The target is an ester cyclase from Burkholderiaceae.

Target sequence: MEHLHEMPHSPQRRLIVDFYRAIAAHDIELLRTVVSRDWQYIPAISNDQFGPDQLIPAFKRLASGLRKMKIDLLDVLVSDDRVAVRASVSGTQIGPIIGVAATSKPIKFAVHAFHEVKNGKIMRTWHLEDWLSVLQQIGRTP

Starting binder sequence: MKIKDFTFEELVEKIKELFKEEGDDVSDDILEDLVIFASNNPDLYNPDGDIDELFELFKVILGRR

Structure prediction before any mutation:
């Protein structure tokens, strides 16, 4: 049997686990440590990319709006310098999220991402998040 | 003009201007979050779409007219 699967305790896996832990725990220092200064966050549909200076404050604002924010890593798959993640984000909306005032409603949404790891840091992230479902859950369906 | 014709910064500024023309001063943080997070969802964000359509979407999300 060849080594076609993720190795236990891979540095790439630990780095990605720390990335999601930092977001859920509001740990901005850890978050800045695990991503490259040249980190490129690439949303699923946009031709744009964002760096840490745009994304870290945005994650902080999101986390501040959710009580008991939890990110469940459902699958973490490592292949060379790539890490694929299937995750579920949950929490209770106790503050503003993307400008929508607190609804006190529980929310839960899917995140699918691919990460590129380079020089021990996350260099690139391709991200898809189910924000339409969030809007439906908080009563702001377009 | 198409959404894809703007950089992120240009898009935020243009949508802020559109809100101001209607007497509404939406903070940069809110507009930045809306653009960033909506672009993660193909049902909310169409780069080939008109910026006025994105502006109308943001008004619905924010509960504004």
């Amino acid at each position: 049997m060849e080594h076609l699967h993720e190795m236990p305790h891979s540095p790439q896996r630990r780095l990605i686990v720390d990335f999601y832990r930092a977001i859920a725990a509001h740990d901005i220092e850890l978050l800045r440590t695990v991503v490259s200064r040249d980190w490129q966050y690439i949303p699923a549909i946009s031709n744009d990319q964002f760096g840490p200076d745009q994304l870290i404050p945005a994650f902080k604002r999101l986390a501040s709006g959710l009580r008991k924010m939890k990110i469940d890593l459902l699958d973490v798959l490592v292949s060379d310098d790539r890490v694929a993640v299937r995750a579920s984000v949950s929490g209770t909306q106790i503050g503003p999220i993307i400008g929508v005032a607190a609804t006190s409603k529980p929310i839960k949404f899917a995140v699918h991402a691919f990460h590129e790891v380079k020089n021990g840091k996350i260099m690139r992230t391709w991200h898809l998040e189910d924000w339409l479902s969030v809007l439906q859950q908080i009563g702001r369906t377009p | 003009m198409k959404i894809k014709d703007f950089t992120f910064e240009e898009l935020v500024e243009k949508i802020k201007e559109l809100f101001k023309e209607e007497g509404d001063d939406v903070s940069d943080d809110i507009l930045e979050d809306l653009v960033i997070f909506a672009s993660n969802n193909p049902d909310l964000y169409n780069p080939d779409g008109d910026i006025d359509e994105l502006f109308e979407l943001f008004k619905v999300i924010l509960g504004r007219r």

Every structure and every verdict on binding here comes from computation rather than experiment.

The first step mutated D to W at position 29, in the binder's second helix, where the aspartate made a salt bridge with target R61. The prediction was that this greatly weakened binding. The variant had no reliable placement on the target, probably because the bulky, neutral indole could not replace the charge pairing.

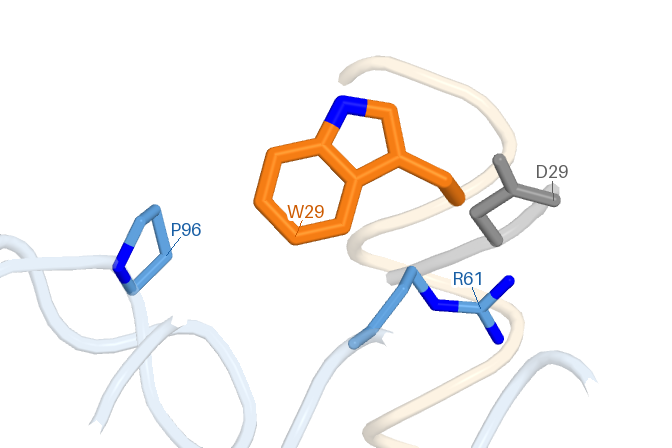
D to W at position 29 beside target R61 and P96, with the old side chain gray, the new one orange and target residues blue. The close-ups each come from a single predicted structure, whose polar contacts are dashed; the text follows the consensus of the predictions, so the two can differ.

Next came L to Y at position 44, a binder loop residue that lay against target W131, L132 and L135. With tyrosine introduced, the predicted affinity fell. No convincing complex emerged, but a longer side chain ending in a hydroxyl may have fitted this hydrophobic patch poorly.

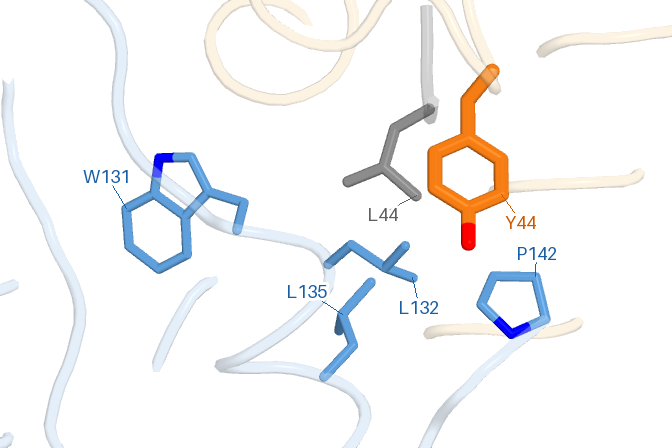
L to Y at position 44, with target W131, L132, L135 and P142.

F to Y at position 37 altered a ring on the second helix that nestled among target A58, F59, L62, I98 and W131. As a variant of the incumbent, the best design so far, it was predicted to bind about equally well, and it was not kept. The tyrosine lost F59 but hydrogen-bonded to the backbone of A58, so the gain may have offset the loss.

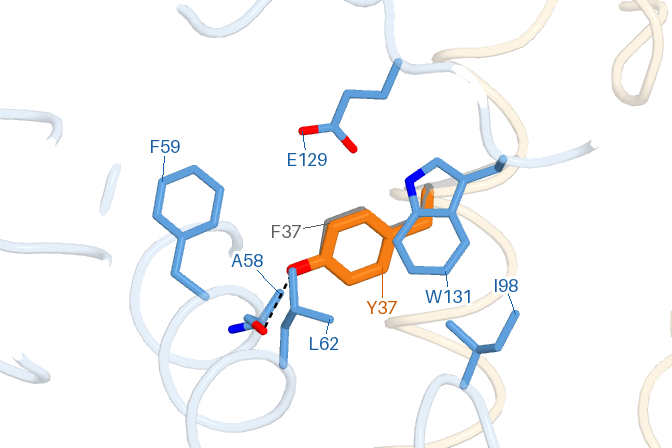
F to Y at position 37, among target A58, F59, L62, I98, E129 and W131.

In the binder's third helix, L to I at position 57 changed a residue resting on target P142. The model suggested stronger binding, and this became the incumbent. Isoleucine still touched P142, now joined by binder L44 and I61, while binder N40 and N41 lost hydrogen bonds to target E129 and N40 gained one to the backbone of target A44. The branched side chain may have helped its neighbours settle around the proline.

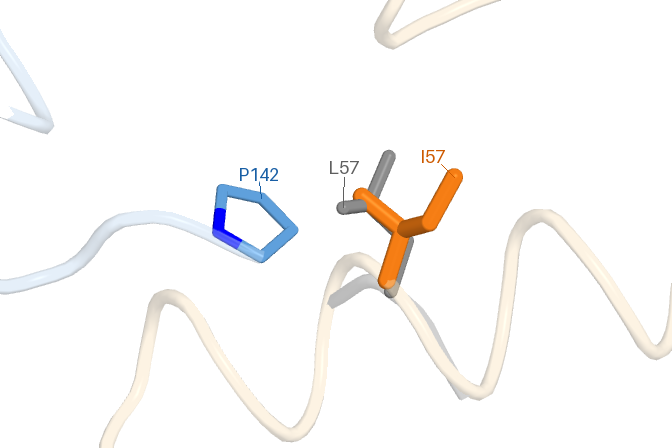
L to I at position 57, beside target P142.

The following step was F to L at position 8, in the first helix, where the ring met target F50 and the backbone hydrogen-bonded to target D48. Computed affinity dropped, and phenylalanine stayed. Leucine kept both partners and added target S46 and Q54, but binder I36 lost target L55, and binder S39 lost target P43 and I45. The smaller side chain may have drawn the first helix inward at the second's expense.

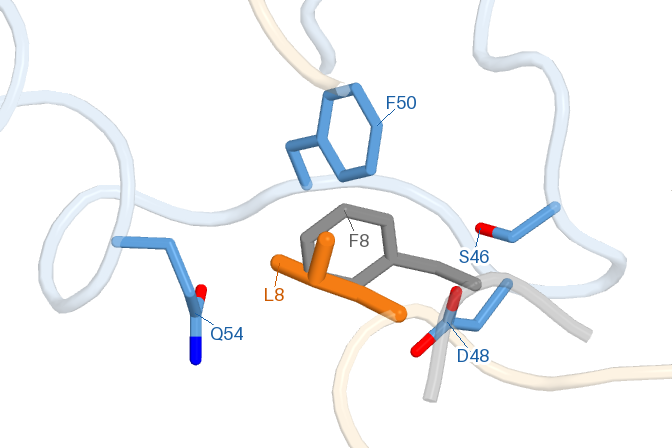
F to L at position 8, with target S46, D48, F50 and Q54.

D to R at position 33 reversed a charge on the second helix, where the aspartate paired with target R61 and touched target A58 and I98. This variant was predicted to be a much weaker binder. It found no dependable docking arrangement, plausibly because a salt bridge had given way to repulsion between arginines.

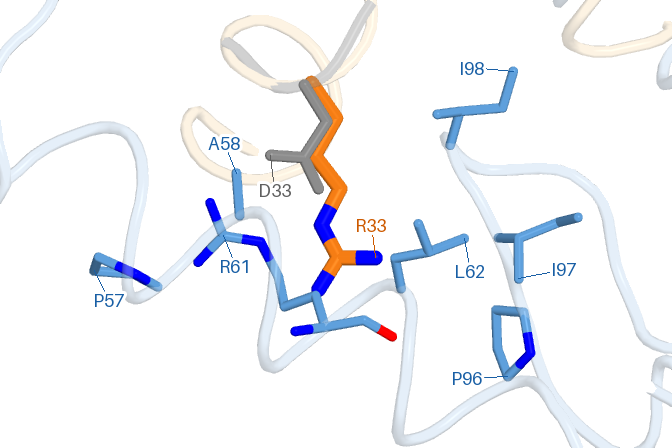
D to R at position 33, overlaid on the earlier complex near target A58, R61 and I98.

F to K at position 8 returned to the binder residue next to target F50 and D48. The calculation pointed to far weaker binding, with no trustworthy complex to inspect. Lysine might have paired with D48, but this result and the leucine one both suggested that the site preferred a broad hydrophobic face against F50.

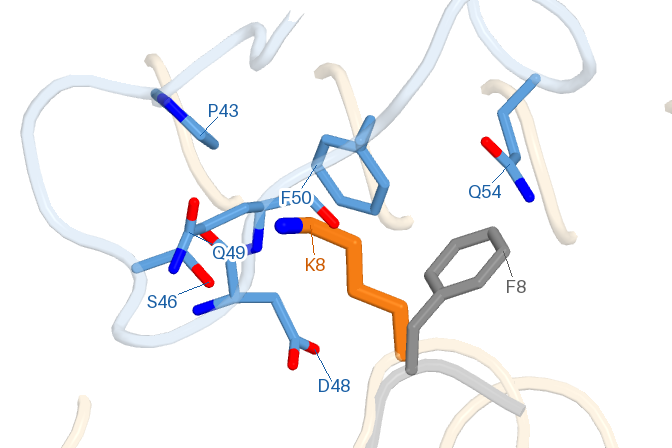
F to K at position 8, overlaid on the earlier complex near target D48, F50 and Q54.

Then came I to M at position 57, the binder's contact with target P142. With methionine in place, the modelled affinity held steady, and isoleucine was retained. Methionine reached the same proline, so branching was apparently not essential. The contacts did not clearly explain why both outdid leucine.

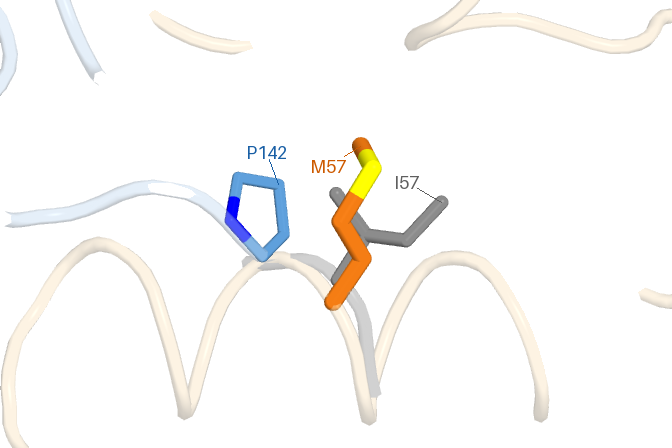
I to M at position 57, beside target P142.

One turn along that helix, I to S at position 61 replaced a residue that touched target L135 and P142 and hydrogen-bonded through its backbone to target R140. The variant came out as a much weaker binder in the prediction. Serine kept only L135, and was probably too small and polar to hold the helix against this surface.

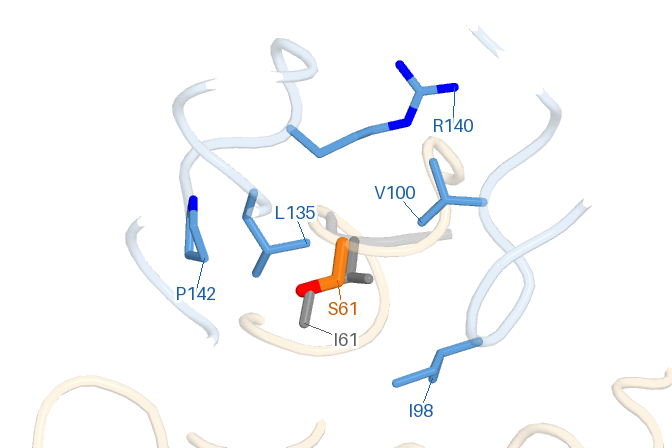
I to S at position 61, with target I98, V100, L135, R140 and P142.

N to A at position 40 shortened a residue at the end of the second helix, which had touched target P43 and E129 and hydrogen-bonded to target Y41 and the backbone of A44. Binding was predicted to strengthen, and the mutation was carried forward. Alanine gave up those hydrogen bonds but restored a backbone-to-backbone one with E129. Binder N41 also regained the E129 backbone, and binder P42 reached target L128, although binder S39 lost its bond to target I45. The small side chain probably let the main chain sit closer to the target's strand.

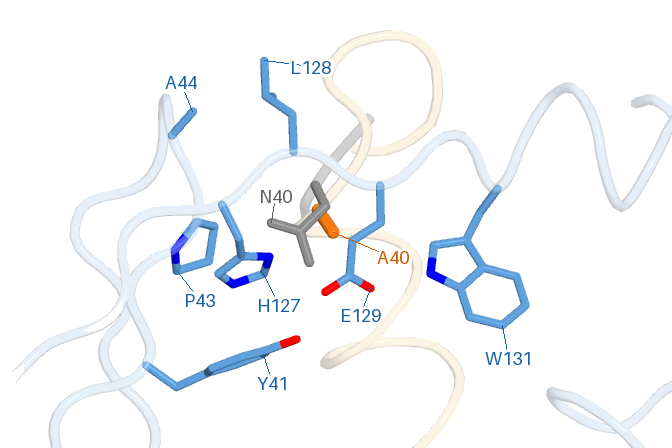
N to A at position 40, with target Y41, P43, A44, L128 and E129.

L to D at position 44 put a carboxylate where the binder's leucine met target W131, L132, L135 and P142. The computed affinity fell sharply. The binder could not be placed with confidence, and the likely cause was the cost of burying a charge against nonpolar side chains.

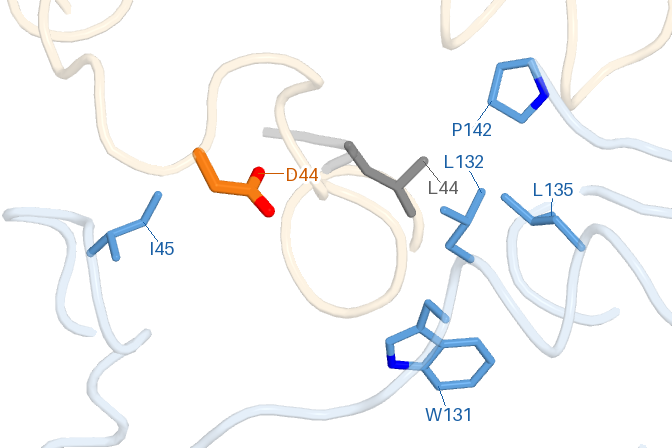
L to D at position 44, overlaid on the earlier complex near target W131, L132, L135 and P142.

In the same loop, N to D at position 41 changed a residue that hydrogen-bonded to the backbone of target E129. This variant was a stronger binder in the model and became the incumbent. The aspartate lay against target D130 and W131 and hydrogen-bonded to the backbone of W131 and L132. A carboxylate is a good acceptor for the free amide groups at the start of a helix, and that seemed to outweigh the like charge of D130 nearby.

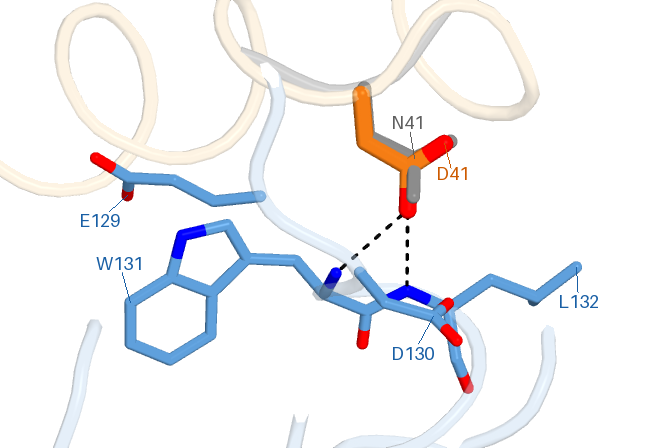
N to D at position 41, with target E129, D130, W131 and L132.

P to Y at position 42 replaced the binder's loop proline, which sat against target I45 and L128. The prediction was of a large loss in binding. Tyrosine only grazed I45 and the binder shifted, gaining contacts with target I45, N47 and D48 through its N-terminal end while losing others, including the backbone bond from binder A40 to target E129. Proline's compactness and rigidity had probably kept the loop in register.

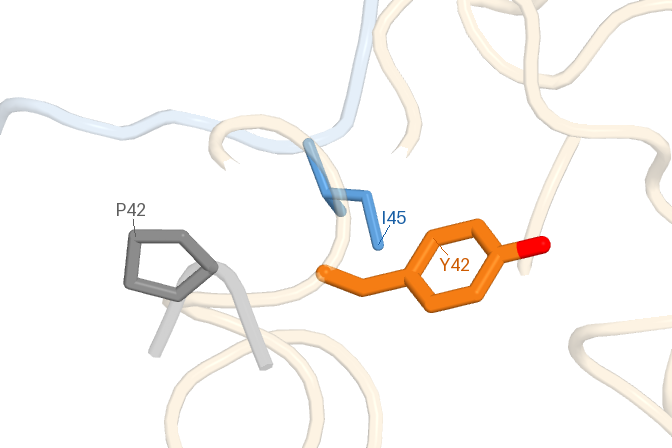
P to Y at position 42 beside target I45, with the old binder overlaid on the new complex.

L to K at position 11 changed a first-helix residue with no consistent target contact. With lysine there, the predicted affinity stayed about level, and the incumbent stood. The lysine formed a salt bridge with target D48, but a charge pair at the rim often gains little in competition with water.

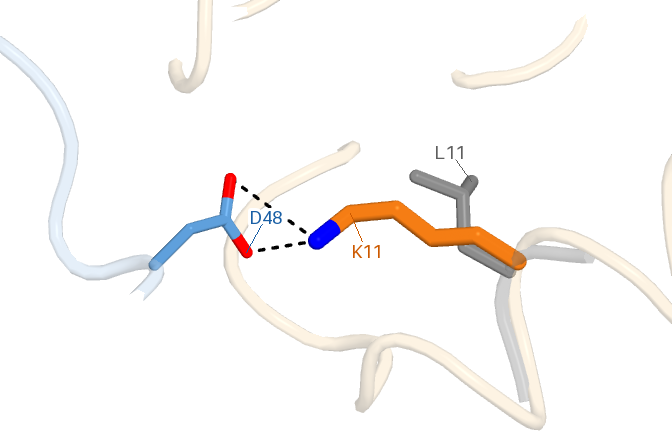
L to K at position 11, beside target D48.

Further along that helix, L to M at position 18 altered another residue without a lasting target contact. Binding was expected to be essentially unchanged, and the mutation was not adopted. Methionine also stayed clear of the target, which probably explained the indifference.

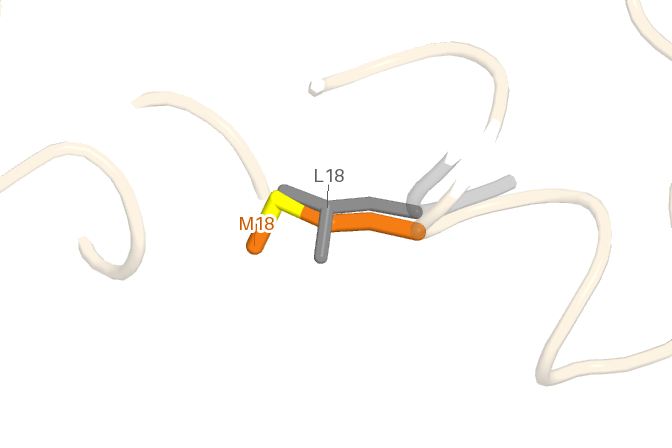
L to M at position 18, with no target residue close enough to be drawn.

E to G at position 32 removed a second-helix side chain that only brushed target R61. The variant was modelled as an equally effective binder and was set aside. Glycine made no persistent contact, while binder D33 picked up target A58. Binder D29 and D33 presumably satisfied the arginine without the glutamate.

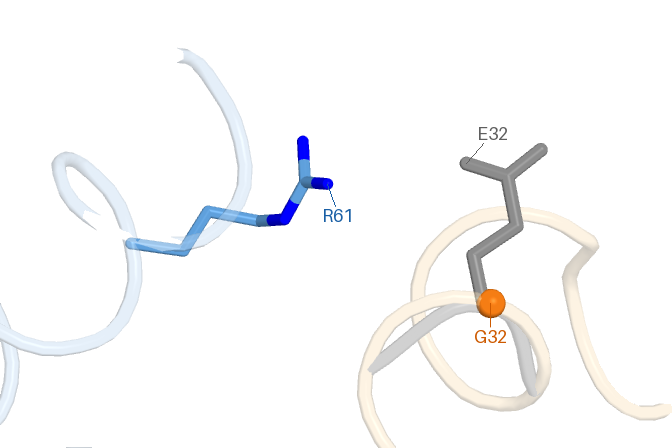
E to G at position 32, near target R61.

I to P at position 36 changed a second-helix residue lying across target F50, Q54 and L55. Predicted binding was far weaker, and no credible complex was found. Proline lacks the amide hydrogen needed within a helix, so it may have distorted the main binding helix as well as removing hydrophobic packing.

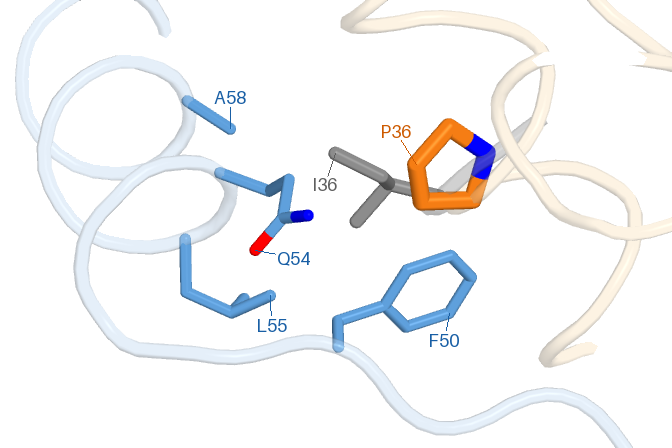
I to P at position 36, overlaid on the earlier complex near target F50, Q54, L55 and A58.

I to V at position 61 trimmed the binder residue that now touched target I98 and L135, with its backbone bonded to target R140. With valine introduced, the computed affinity hardly moved, and isoleucine stayed. Valine lost I98 but kept L135 and the hydrogen bond. Set beside serine, this suggested that nonpolar character mattered more than exact length.

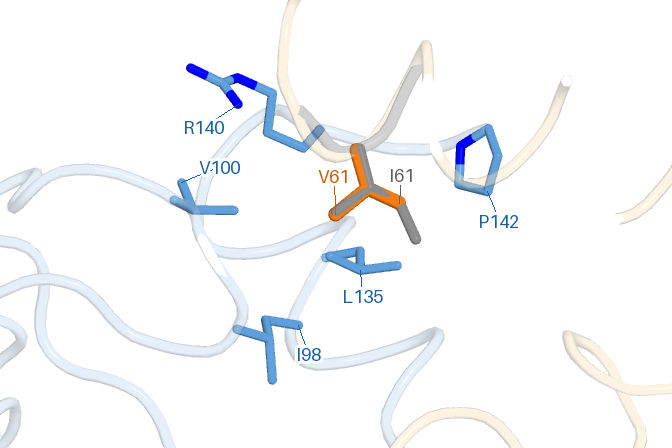
I to V at position 61, with target I98, V100, L135, R140 and P142.

D to H at position 43 changed a binder loop residue resting against target L132. This variant was predicted to bind about as well as the incumbent and did not replace it. Histidine made the same contact, so the negative charge seemed dispensable.

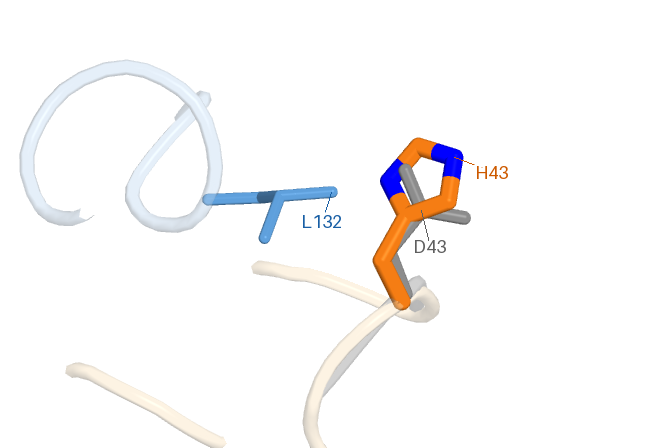
D to H at position 43, beside target L132.

The best design overall therefore carried L to I at position 57, N to A at position 40 and N to D at position 41. It was predicted to bind far better than the starting design, with a confidently modelled interface.

Final binder sequence: MKIKDFTFEELVEKIKELFKEEGDDVSDDILEDLVIFASADPDLYNPDGDIDELFEIFKVILGRR

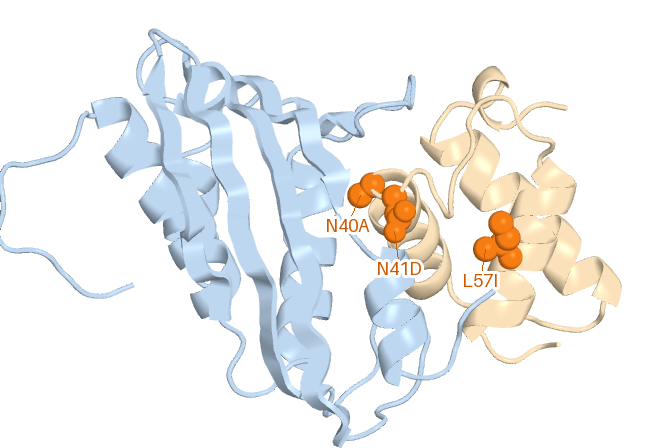
The whole final complex, with the target pale blue, the binder pale orange and the side chains that differ from the start as orange spheres.

Taken together, the predictions favored a binder that covered the target's hydrophobic patches with well-fitting side chains. That meant phenylalanine at binder position 8 against target F50, isoleucine at 36 across target F50 and L55, and phenylalanine or tyrosine at 37 among target A58, L62, I98 and W131. It also meant leucine at 44 against target W131, L132 and L135, isoleucine or methionine at 57 on target P142, and isoleucine or valine at 61 on target L135.

The favored polar contacts were specific. Aspartates at binder positions 29 and 33 paired with target R61. A small residue at 40, an aspartate at 41 and a proline at 42 set the binder against the target backbone from E129 to L132. Binder positions 11, 18, 32 and 43 tolerated the mutations tried but gained nothing from them.

The predictions argued against losing or reversing the charges facing target R61, putting charged or polar side chains at binder positions 8, 44 or 61, shrinking the ring at 8 to leucine, placing a bulky ring at 42, and introducing proline into the helix at 36.